Student: The target is a META domain-containing protein from Capnocytophaga.

Target sequence: MNKIKLTLFVLSAIFMQSCANQSTAKKEEATPQAETTTNKLPNPQLEGQWTILHIKGVKLVKNTHSIYMKVDLQKKTISGSDSCNNYTGMITTVTDSELVFSPVASTLRLCPEVEYDGAFHTALQETVSYKIEQDNLHLFNKEGEEVLTFLKKNEK

Starting minibinder: GLNFYFDFGEPFSEEEIVEGLEKVAKRLGYPFDPKNVYAFLQKLIQMPSKEKRKFLEELLEVLRGR

Here is the predicted structure of the unmutated complex.
């Protein structure tokens, strides 16, 4: 399997950002308290793996079950499959209601039988907020429309 | 960081892929800025599945020397 890692100089300006610039927390590194903005903590149930149920509010009738998103709140990352390609991205904002992702990167392979991968990525990039109801994760765009719905993967 | 990976089952250089992307984008009528290939790839992954598949098929044909 030949993989070509395309790292392009778009403006290189942003590629160094990685919050890494603060790992050496000096003071109470993690808590700048700058804003005491009643910063609400993420819902811990957000952590884990989520299987797609709906894109844009339409329940998927066809069984395209390989679309999933794994959320890692410690690393602030998402990863998963869009049914054809694997993708990864960062969580740039997350609170008890807000959820915003970076642009994601993915593999680019040919798959003959996929229908929803483009719509999934569009909805993912439009997401600005979330709500968890039982085992369902609902993601919303800035107009308040639900763009994605997931079911939590059971882990026994 | 985050990088795109092309997996056609055979090796192609980064330069060959970028040249192929530009050629196919022009052929199919997609805007393409060679100074911002990353932005194009972000749009590519959001294309409807059939359009993305056609684009990648055309790209592979170009890379193979057609």
């Amino acid at each position: 399997m030949n993989k070509i890692k395309l790292t392009l100089f778009v403006l290189s300006a942003i590629f160094m950002q990685s919050c890494a610039n603060q790992s050496t927390a000096k003071k109470e590194e993690a808590t700048p308290q700058a804003e005491t903005t009643t910063n609400k903590l993420p819902n811990p149930q957000l952590e884990g793996q989520w299987t797609i149920l709906h894109i844009k509010g339409v329940k998927l009738v066809k069984n395209t079950h390989s679309i999933y998103m794994k959320v890692d709140l410690q690393k602030k990352t998402i990863s998963g499959s869009d049914s054809c390609n694997n993708y990864t991205g960062m969580i740039t904002t997350v609170t008890d209601s807000e959820l915003v992702f970076s642009p994601v990167a993915s593999t680019l392979r040919l798959c003959p039988e996929v229908e929803y991968d483009g719509a999934f990525h569009t909805a993912l990039q439009e997401t600005v907020s979330y709500k968890i109801e039982q085992d369902n994760l609902h993601l919303f765009n800035k107009e308040g429309e639900e763009v994605l719905t997931f079911l939590k993967k059971n882990e026994k | 960081g985050l990088n795109f990976y092309f997996d056609f089952g055979e090796p192609f250089s980064e330069e060959e892929i970028v040249e192929g992307l530009e050629k196919v984008a022009k052929r199919l009528g997609y805007p393409f800025d060679p100074k911002n290939v990353y932005a194009f790839l972000q749009k590519l992954i959001q294309m409807p599945s059939k359009e993305k598949r056609k684009f990648l098929e055309e790209l592979l044909e170009v890379l193979r020397g057609r």

All structures and binding outcomes here are computed rather than measured.

In the first round, is binding impaired by K35Y/I45R?

Tutor: Yes, predicted binding is severely impaired. Binder Ile45, in helix 2, rests against target Val104 and His121, while the binder's loop residue Lys35 has no lasting contact. The mutant has no reliable bound arrangement. Arginine's charge may suit that partly nonpolar patch poorly, but the two mutations aren't separated. The starting design remains the parent sequence.

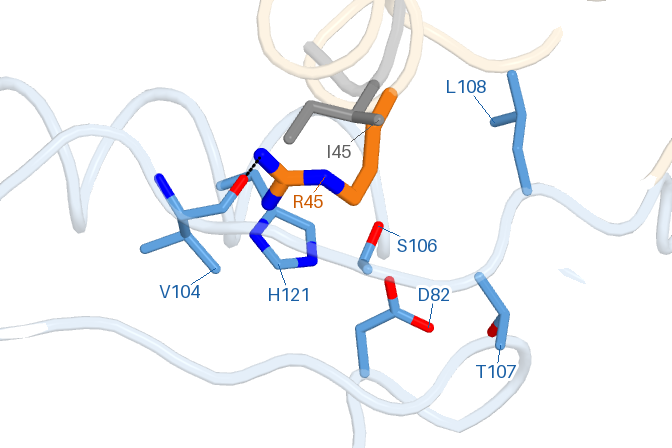
I45R is shown with the old side chain in gray, the new one in orange and target residues, including Val104 and His121, in blue. The close-ups each come from a single predicted structure, whose polar contacts are dashed; the description keeps to bonds found in a majority of the models.

Student: Does the I45S variant represent an improvement in binding?

Tutor: No, a large predicted regression. This mutation alone leaves the binder without a convincing placement. Serine is small and polar, so it probably cannot fill the space that isoleucine occupies against target Val104 and His121.

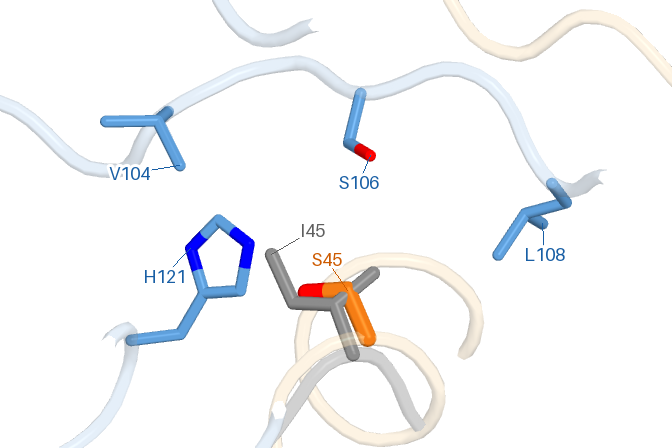
I45S is shown with target Val104, Ser106, Leu108 and His121.

Student: Is E10H/I45H likely to make the binder stickier?

Tutor: No, it is predicted to be less sticky. Binder His45 keeps target His121 but trades Val104 for Ser106. In a binder loop, Glu10 grazes target Asn2, whereas His10 finds no regular partner. Poorer nonpolar packing at position 45 is a plausible cause, though E10H may contribute.

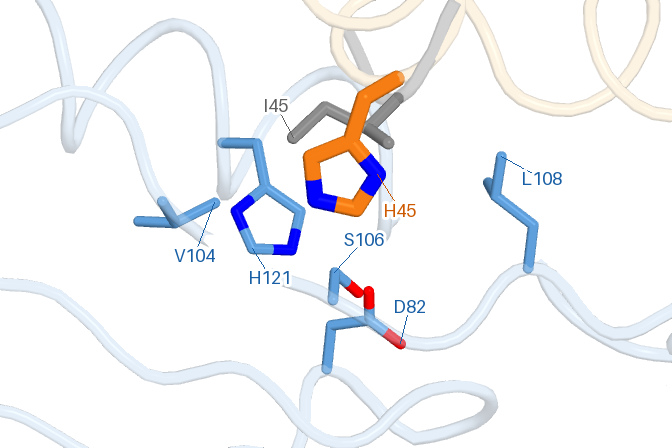
I45H is shown with target Val104, Ser106 and His121.

Student: Weaker or stronger: the binder with L2R/D7S?

Tutor: Weaker, by prediction. Both are binder loop positions. Leu2 lies against target Thr88 and Gly89, which Arg2 leaves. Asp7 touches target Met1 and makes a backbone hydrogen bond with target Leu108, while Ser7 only brushes target Lys3. The binder shifts, and its Phe4 loses target Ala105, Ser106 and Leu108. Either mutation could be responsible.

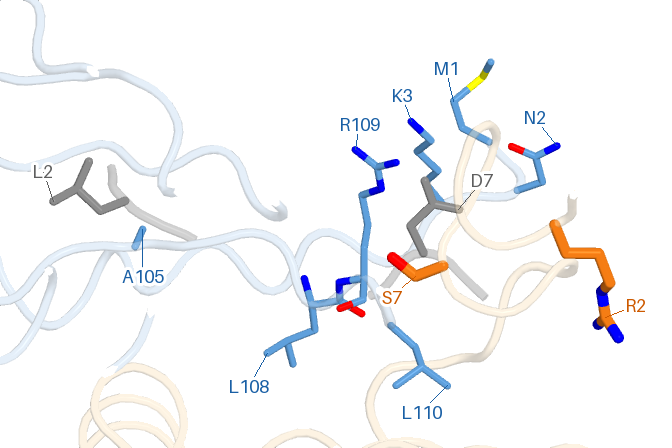
L2R/D7S is shown with target Met1, Lys3, Ala105 and Leu108.

Student: Is binding impaired by R53L/L56E?

Tutor: Yes, modelled binding is greatly impaired. In binder helix 3, Leu56 sits against target Leu110, and Arg53 skims the loop around it. The mutant cannot be placed with confidence. Putting charged glutamate beside a leucine is probably costly, although R53L could share the blame.

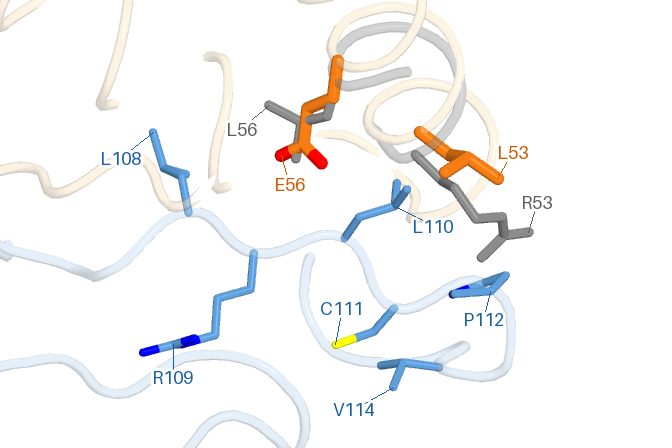
R53L/L56E is shown with target Leu110, Cys111, Pro112 and Val114.

Student: Does S49K improve binding?

Tutor: No, the prediction is a major regression. Binder Ser49, in helix 3, nestles against target Glu115 and hydrogen bonds to its backbone and to target Asp117. With lysine, no dependable complex emerges. A positive charge might look attractive near those acidic residues, but the site seems to need a short side chain with a well-placed hydroxyl.

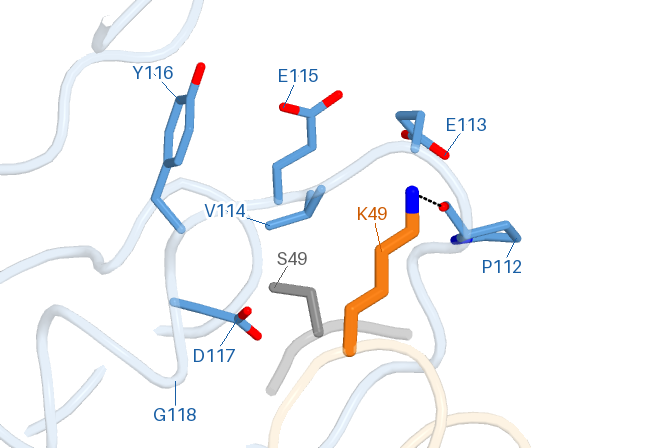
S49K is shown with target Val114, Glu115 and Asp117.

Student: Is I17V likely to make the binder stickier?

Tutor: No, less sticky is the expectation. Binder Ile17, in helix 1, meets target Ile4, and valine, one carbon smaller, doesn't hold that contact. The backbone bond between binder Asp7 and target Leu108 also goes, suggesting that a small trim can unsettle contacts elsewhere.

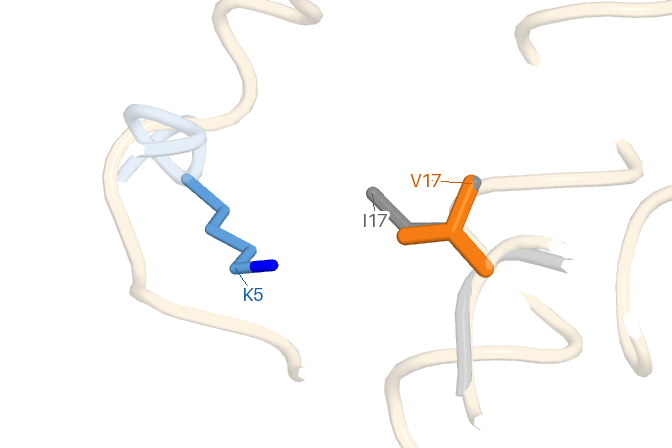
I17V is shown near target Lys5, with the old binder laid onto the new pose.

Student: Weaker or stronger with L2S/P11I?

Tutor: Neither; predicted binding is about the same. Binder Ser2 gives up leucine's contacts with target Thr88 and Gly89, while Ile11, in a binder loop, sits against target Asn2 more fully than proline does. Binder Asn3 gains a backbone bond with target Ser106, but the binder's strand loses some packing. The changes may offset each other, and the parent sequence stays.

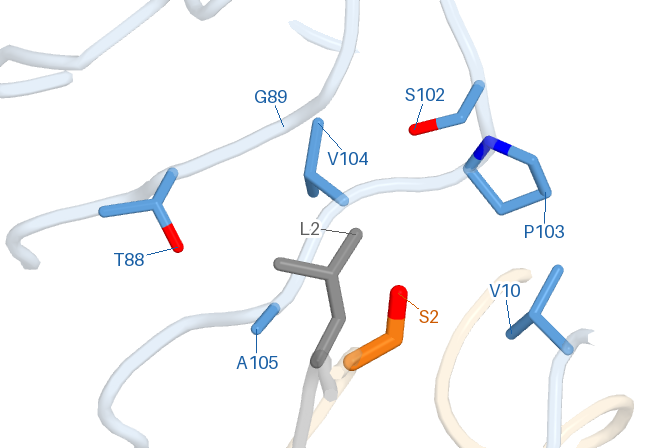
L2S is shown with target Thr88, Gly89, Pro103, Val104 and Ala105.

Student: Is binding impaired by N3S/S49D?

Tutor: Yes, drastically, according to the prediction. In the parent sequence, loop residue Asn3 hydrogen bonds to target Thr7, and Ser49 to target Glu115 and Asp117. The mutant has no trustworthy bound position. Aspartate could be repelled by those acidic residues, and S49K already suggests this site is selective, but N3S isn't examined alone.

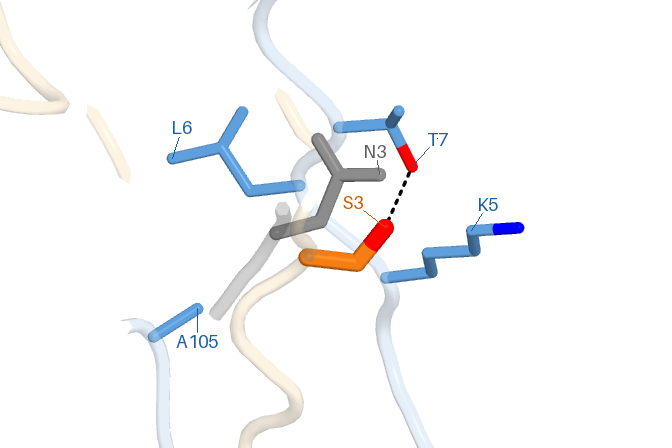
N3S is shown with target Lys5, Leu6, Thr7 and Ala105.

Student: Does the F6I/I45N variant represent an improvement?

Tutor: No, a predicted regression. In the binder's strand, Ile6 keeps target Leu108 but lacks phenylalanine's contact with target Leu6 and its backbone bond with target Ile4. Binder Asn45 keeps target His121 but loses Val104. Both positions give up nonpolar contact, so either could account for the decline.

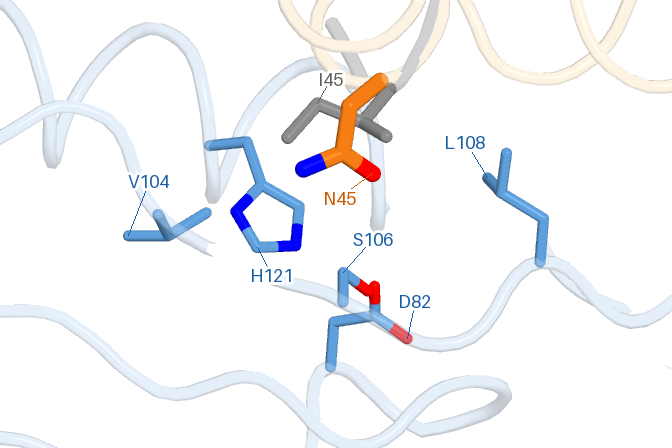
I45N is shown with target Val104, Leu108 and His121.

Student: Is D7I likely to make the binder stickier?

Tutor: No, it is computed to be less sticky. Binder Ile7 leans on target Thr7, abandoning target Met1 and the backbone bond with target Leu108. As with L2R/D7S, the binder moves and its Phe4 comes off the target strand. Isoleucine can make backbone bonds too, so aspartate may help indirectly by favoring a suitable loop shape.

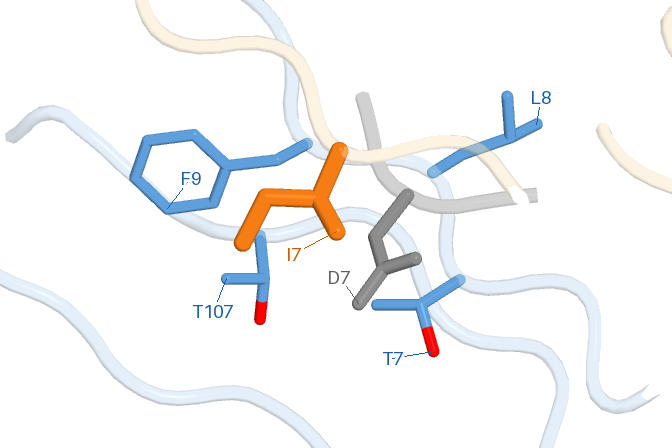
D7I is shown with target Thr7, Leu8, Phe9 and Thr107, with the old binder laid onto the new pose.

Student: Weaker or stronger: the binder with N3V/Q46N?

Tutor: Much weaker, as modelled. Binder Val3 loses the hydrogen bond to target Thr7. In binder helix 2, Gln46 lies against target His121 and Thr122, which the shorter asparagine scarcely reaches. The binder's strand also loses Phe4's packing against target Ser106 and Leu108, and Tyr5's backbone bond to target Ser106. Both reach and strand pairing may matter.

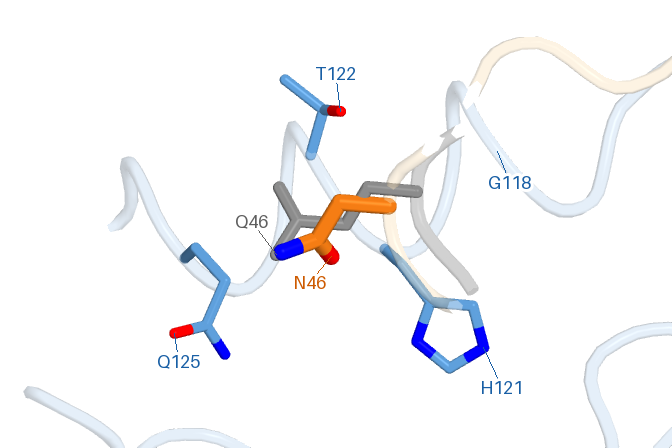
Q46N is shown with target Gly118, His121, Thr122 and Gln125.

Student: Is binding impaired by K35I?

Tutor: No, predicted binding is preserved. Neither lysine nor isoleucine at this binder loop position holds a target contact, which may explain the tolerance. Binder Leu2 picks up target Ala105 without evident benefit, so the parent sequence is still the starting design.

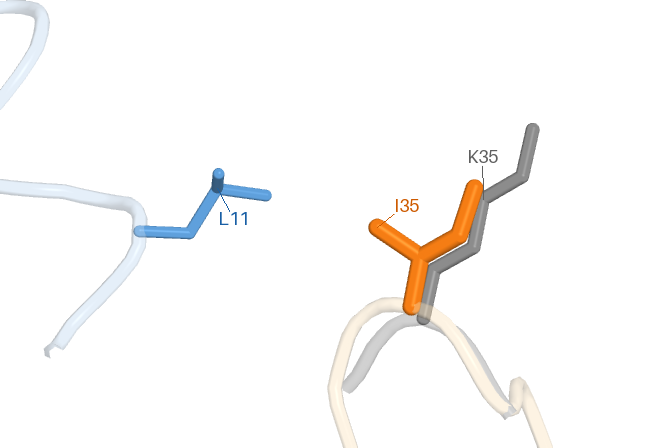
K35I is shown with target Leu11.

Student: Does Y5I/L28F improve binding?

Tutor: Yes, it is a predicted improvement and becomes the parent sequence. In the binder's strand, Tyr5 touches target Lys5 and Thr107 and pairs with the backbone of target Ser106 and Leu108. Ile5 keeps the Thr107 contact and the Leu108 bond, and adds packing against Leu108. The binder shifts, bringing its Leu41 and Ile45 onto that same leucine while its Phe4 leaves the target strand.

Isoleucine favors strands, and a nonpolar cluster around target Leu108 could help. Binder position 28, in helix 1, has no lasting target contact before or after, but phenylalanine could act through the fold, so neither mutation gets sole credit.

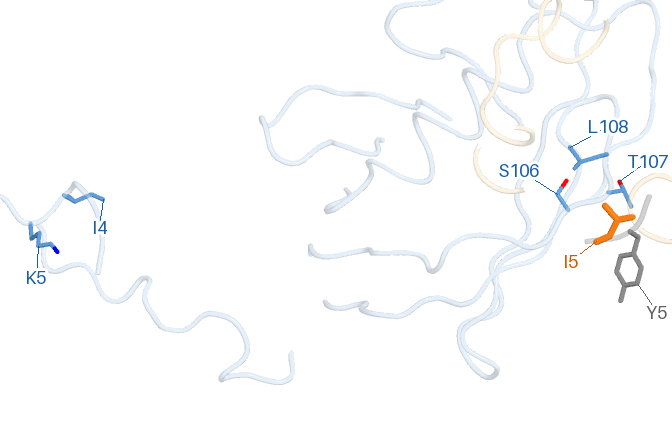
Y5I is shown with target Lys5, Ser106, Thr107 and Leu108.

Student: Is G1S/G65A likely to make this binder stickier?

Tutor: Yes, it is expected to be stickier, and both mutations join the parent sequence. Neither the binder's first residue nor position 65, in helix 3, steadily touches the target in either version, so contacts don't explain the gain. Replacing glycine may reduce flexibility, and alanine favors helices, but that is conjecture.

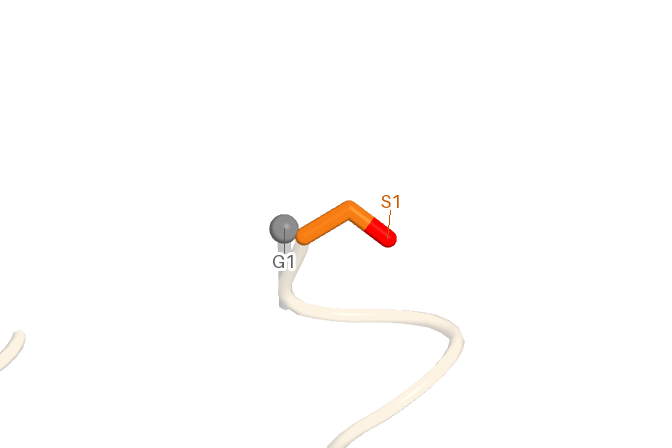
G1S is shown with no target residue close enough to draw.

Student: Weaker or stronger with Q42I/S49Y?

Tutor: Far weaker in the prediction. Binder Gln42, in helix 2, now both touches target Pro103 and hydrogen bonds to the backbone of target Val104; isoleucine does neither. Binder Tyr49 rests against target Asp117 but loses serine's hydrogen bonds. Binder Gln46 also loses contacts along the target helix. Losing polar anchors at either mutated site could be costly.

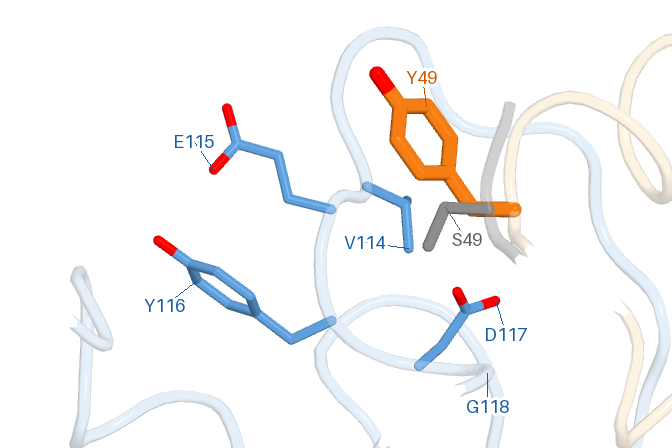
S49Y is shown with target Glu115, Tyr116 and Asp117.

Student: Is binding impaired by Y38N?

Tutor: Not at all; predicted binding is enhanced, and Y38N is carried forward. Binder Tyr38, in helix 2, touches target Val10 in the starting design but has no steady partner in the current parent sequence, and Asn38 has none either.

Elsewhere, binder Asn3 gains contact with target Ala105 and a backbone bond with target Ser106, which binder Phe4 touches again. Binder Ile5 loses its packing against target Thr107 and Leu108, and binder Leu41 also leaves that leucine. The benefit seems indirect, perhaps through better strand pairing.

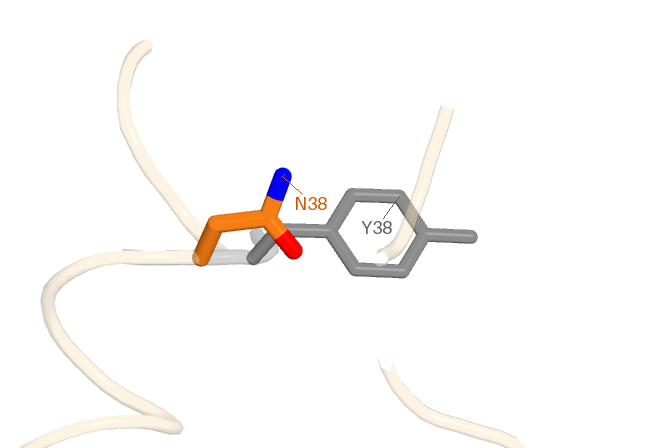
Y38N is shown with no target residue close enough to draw.

Student: Does the Q42M/Q46L variant represent an improvement?

Tutor: No, a steep predicted regression. Binder Met42 touches target Val104 but loses the hydrogen bond to its backbone and the contact with target Pro103. Binder Leu46 still lies against target His121 and Thr122, but its backbone no longer bonds to that threonine. Nonpolar contact apparently cannot replace these hydrogen bonds, though each mutation's share is unknown.

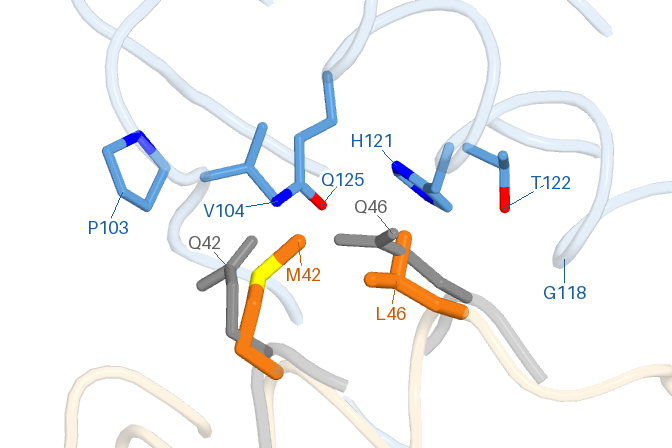
Q42M/Q46L is shown with target Pro103, Val104, His121 and Thr122.

Student: Which design comes out best overall?

Tutor: The one carrying G1S/Y5I/L28F/Y38N/G65A. It is predicted to bind far better than the starting design, and its interface is modelled with confidence.

Final sequence: SLNFIFDFGEPFSEEEIVEGLEKVAKRFGYPFDPKNVNAFLQKLIQMPSKEKRKFLEELLEVLRAR

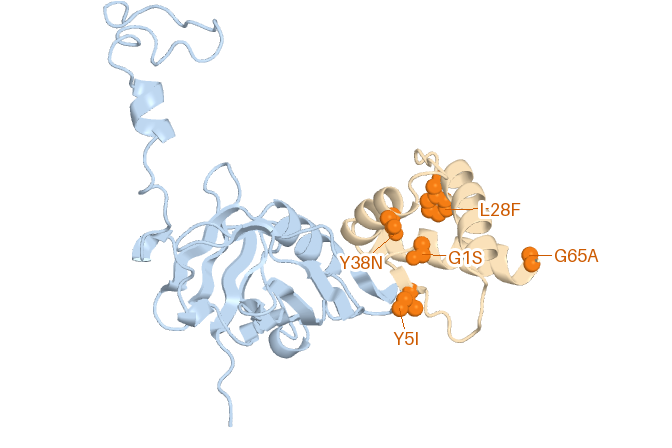
The whole final complex is shown with the target in pale blue, the binder in pale orange and side chains that differ from the start as orange spheres.

Student: What does this target want from a binder?

Tutor: The predictions favor a binder strand paired with the target's own. Binder Asn3, Ile5 and Asp7 make backbone bonds along target Ser106 to Leu108, and Asp7 adds a salt bridge to target Arg109. Nonpolar side chains cover the nearby leucines: binder Phe4, Phe6 and Ile45 meet target Leu108, while binder Phe8 and Leu56 meet target Leu110.

On the binder's helices, they favor polar groups with suitable reach. Gln42 bonds to the backbone of target Val104, and Gln46 lies against target His121 and Thr122. Small Ser49 bonds to target Glu115 and Asp117, and Lys52 forms a salt bridge with that aspartate.

Single mutations argue against serine at binder position 45, lysine at 49, isoleucine at 7 and valine at 17. Paired mutations also caution, less directly, against other polar residues at 45, acidic or bulky ones at 49, a negative charge at 56, and replacing the glutamines at 42 and 46. The predicted gains come from keeping these anchors while changing strand position 5 and residues outside the interface.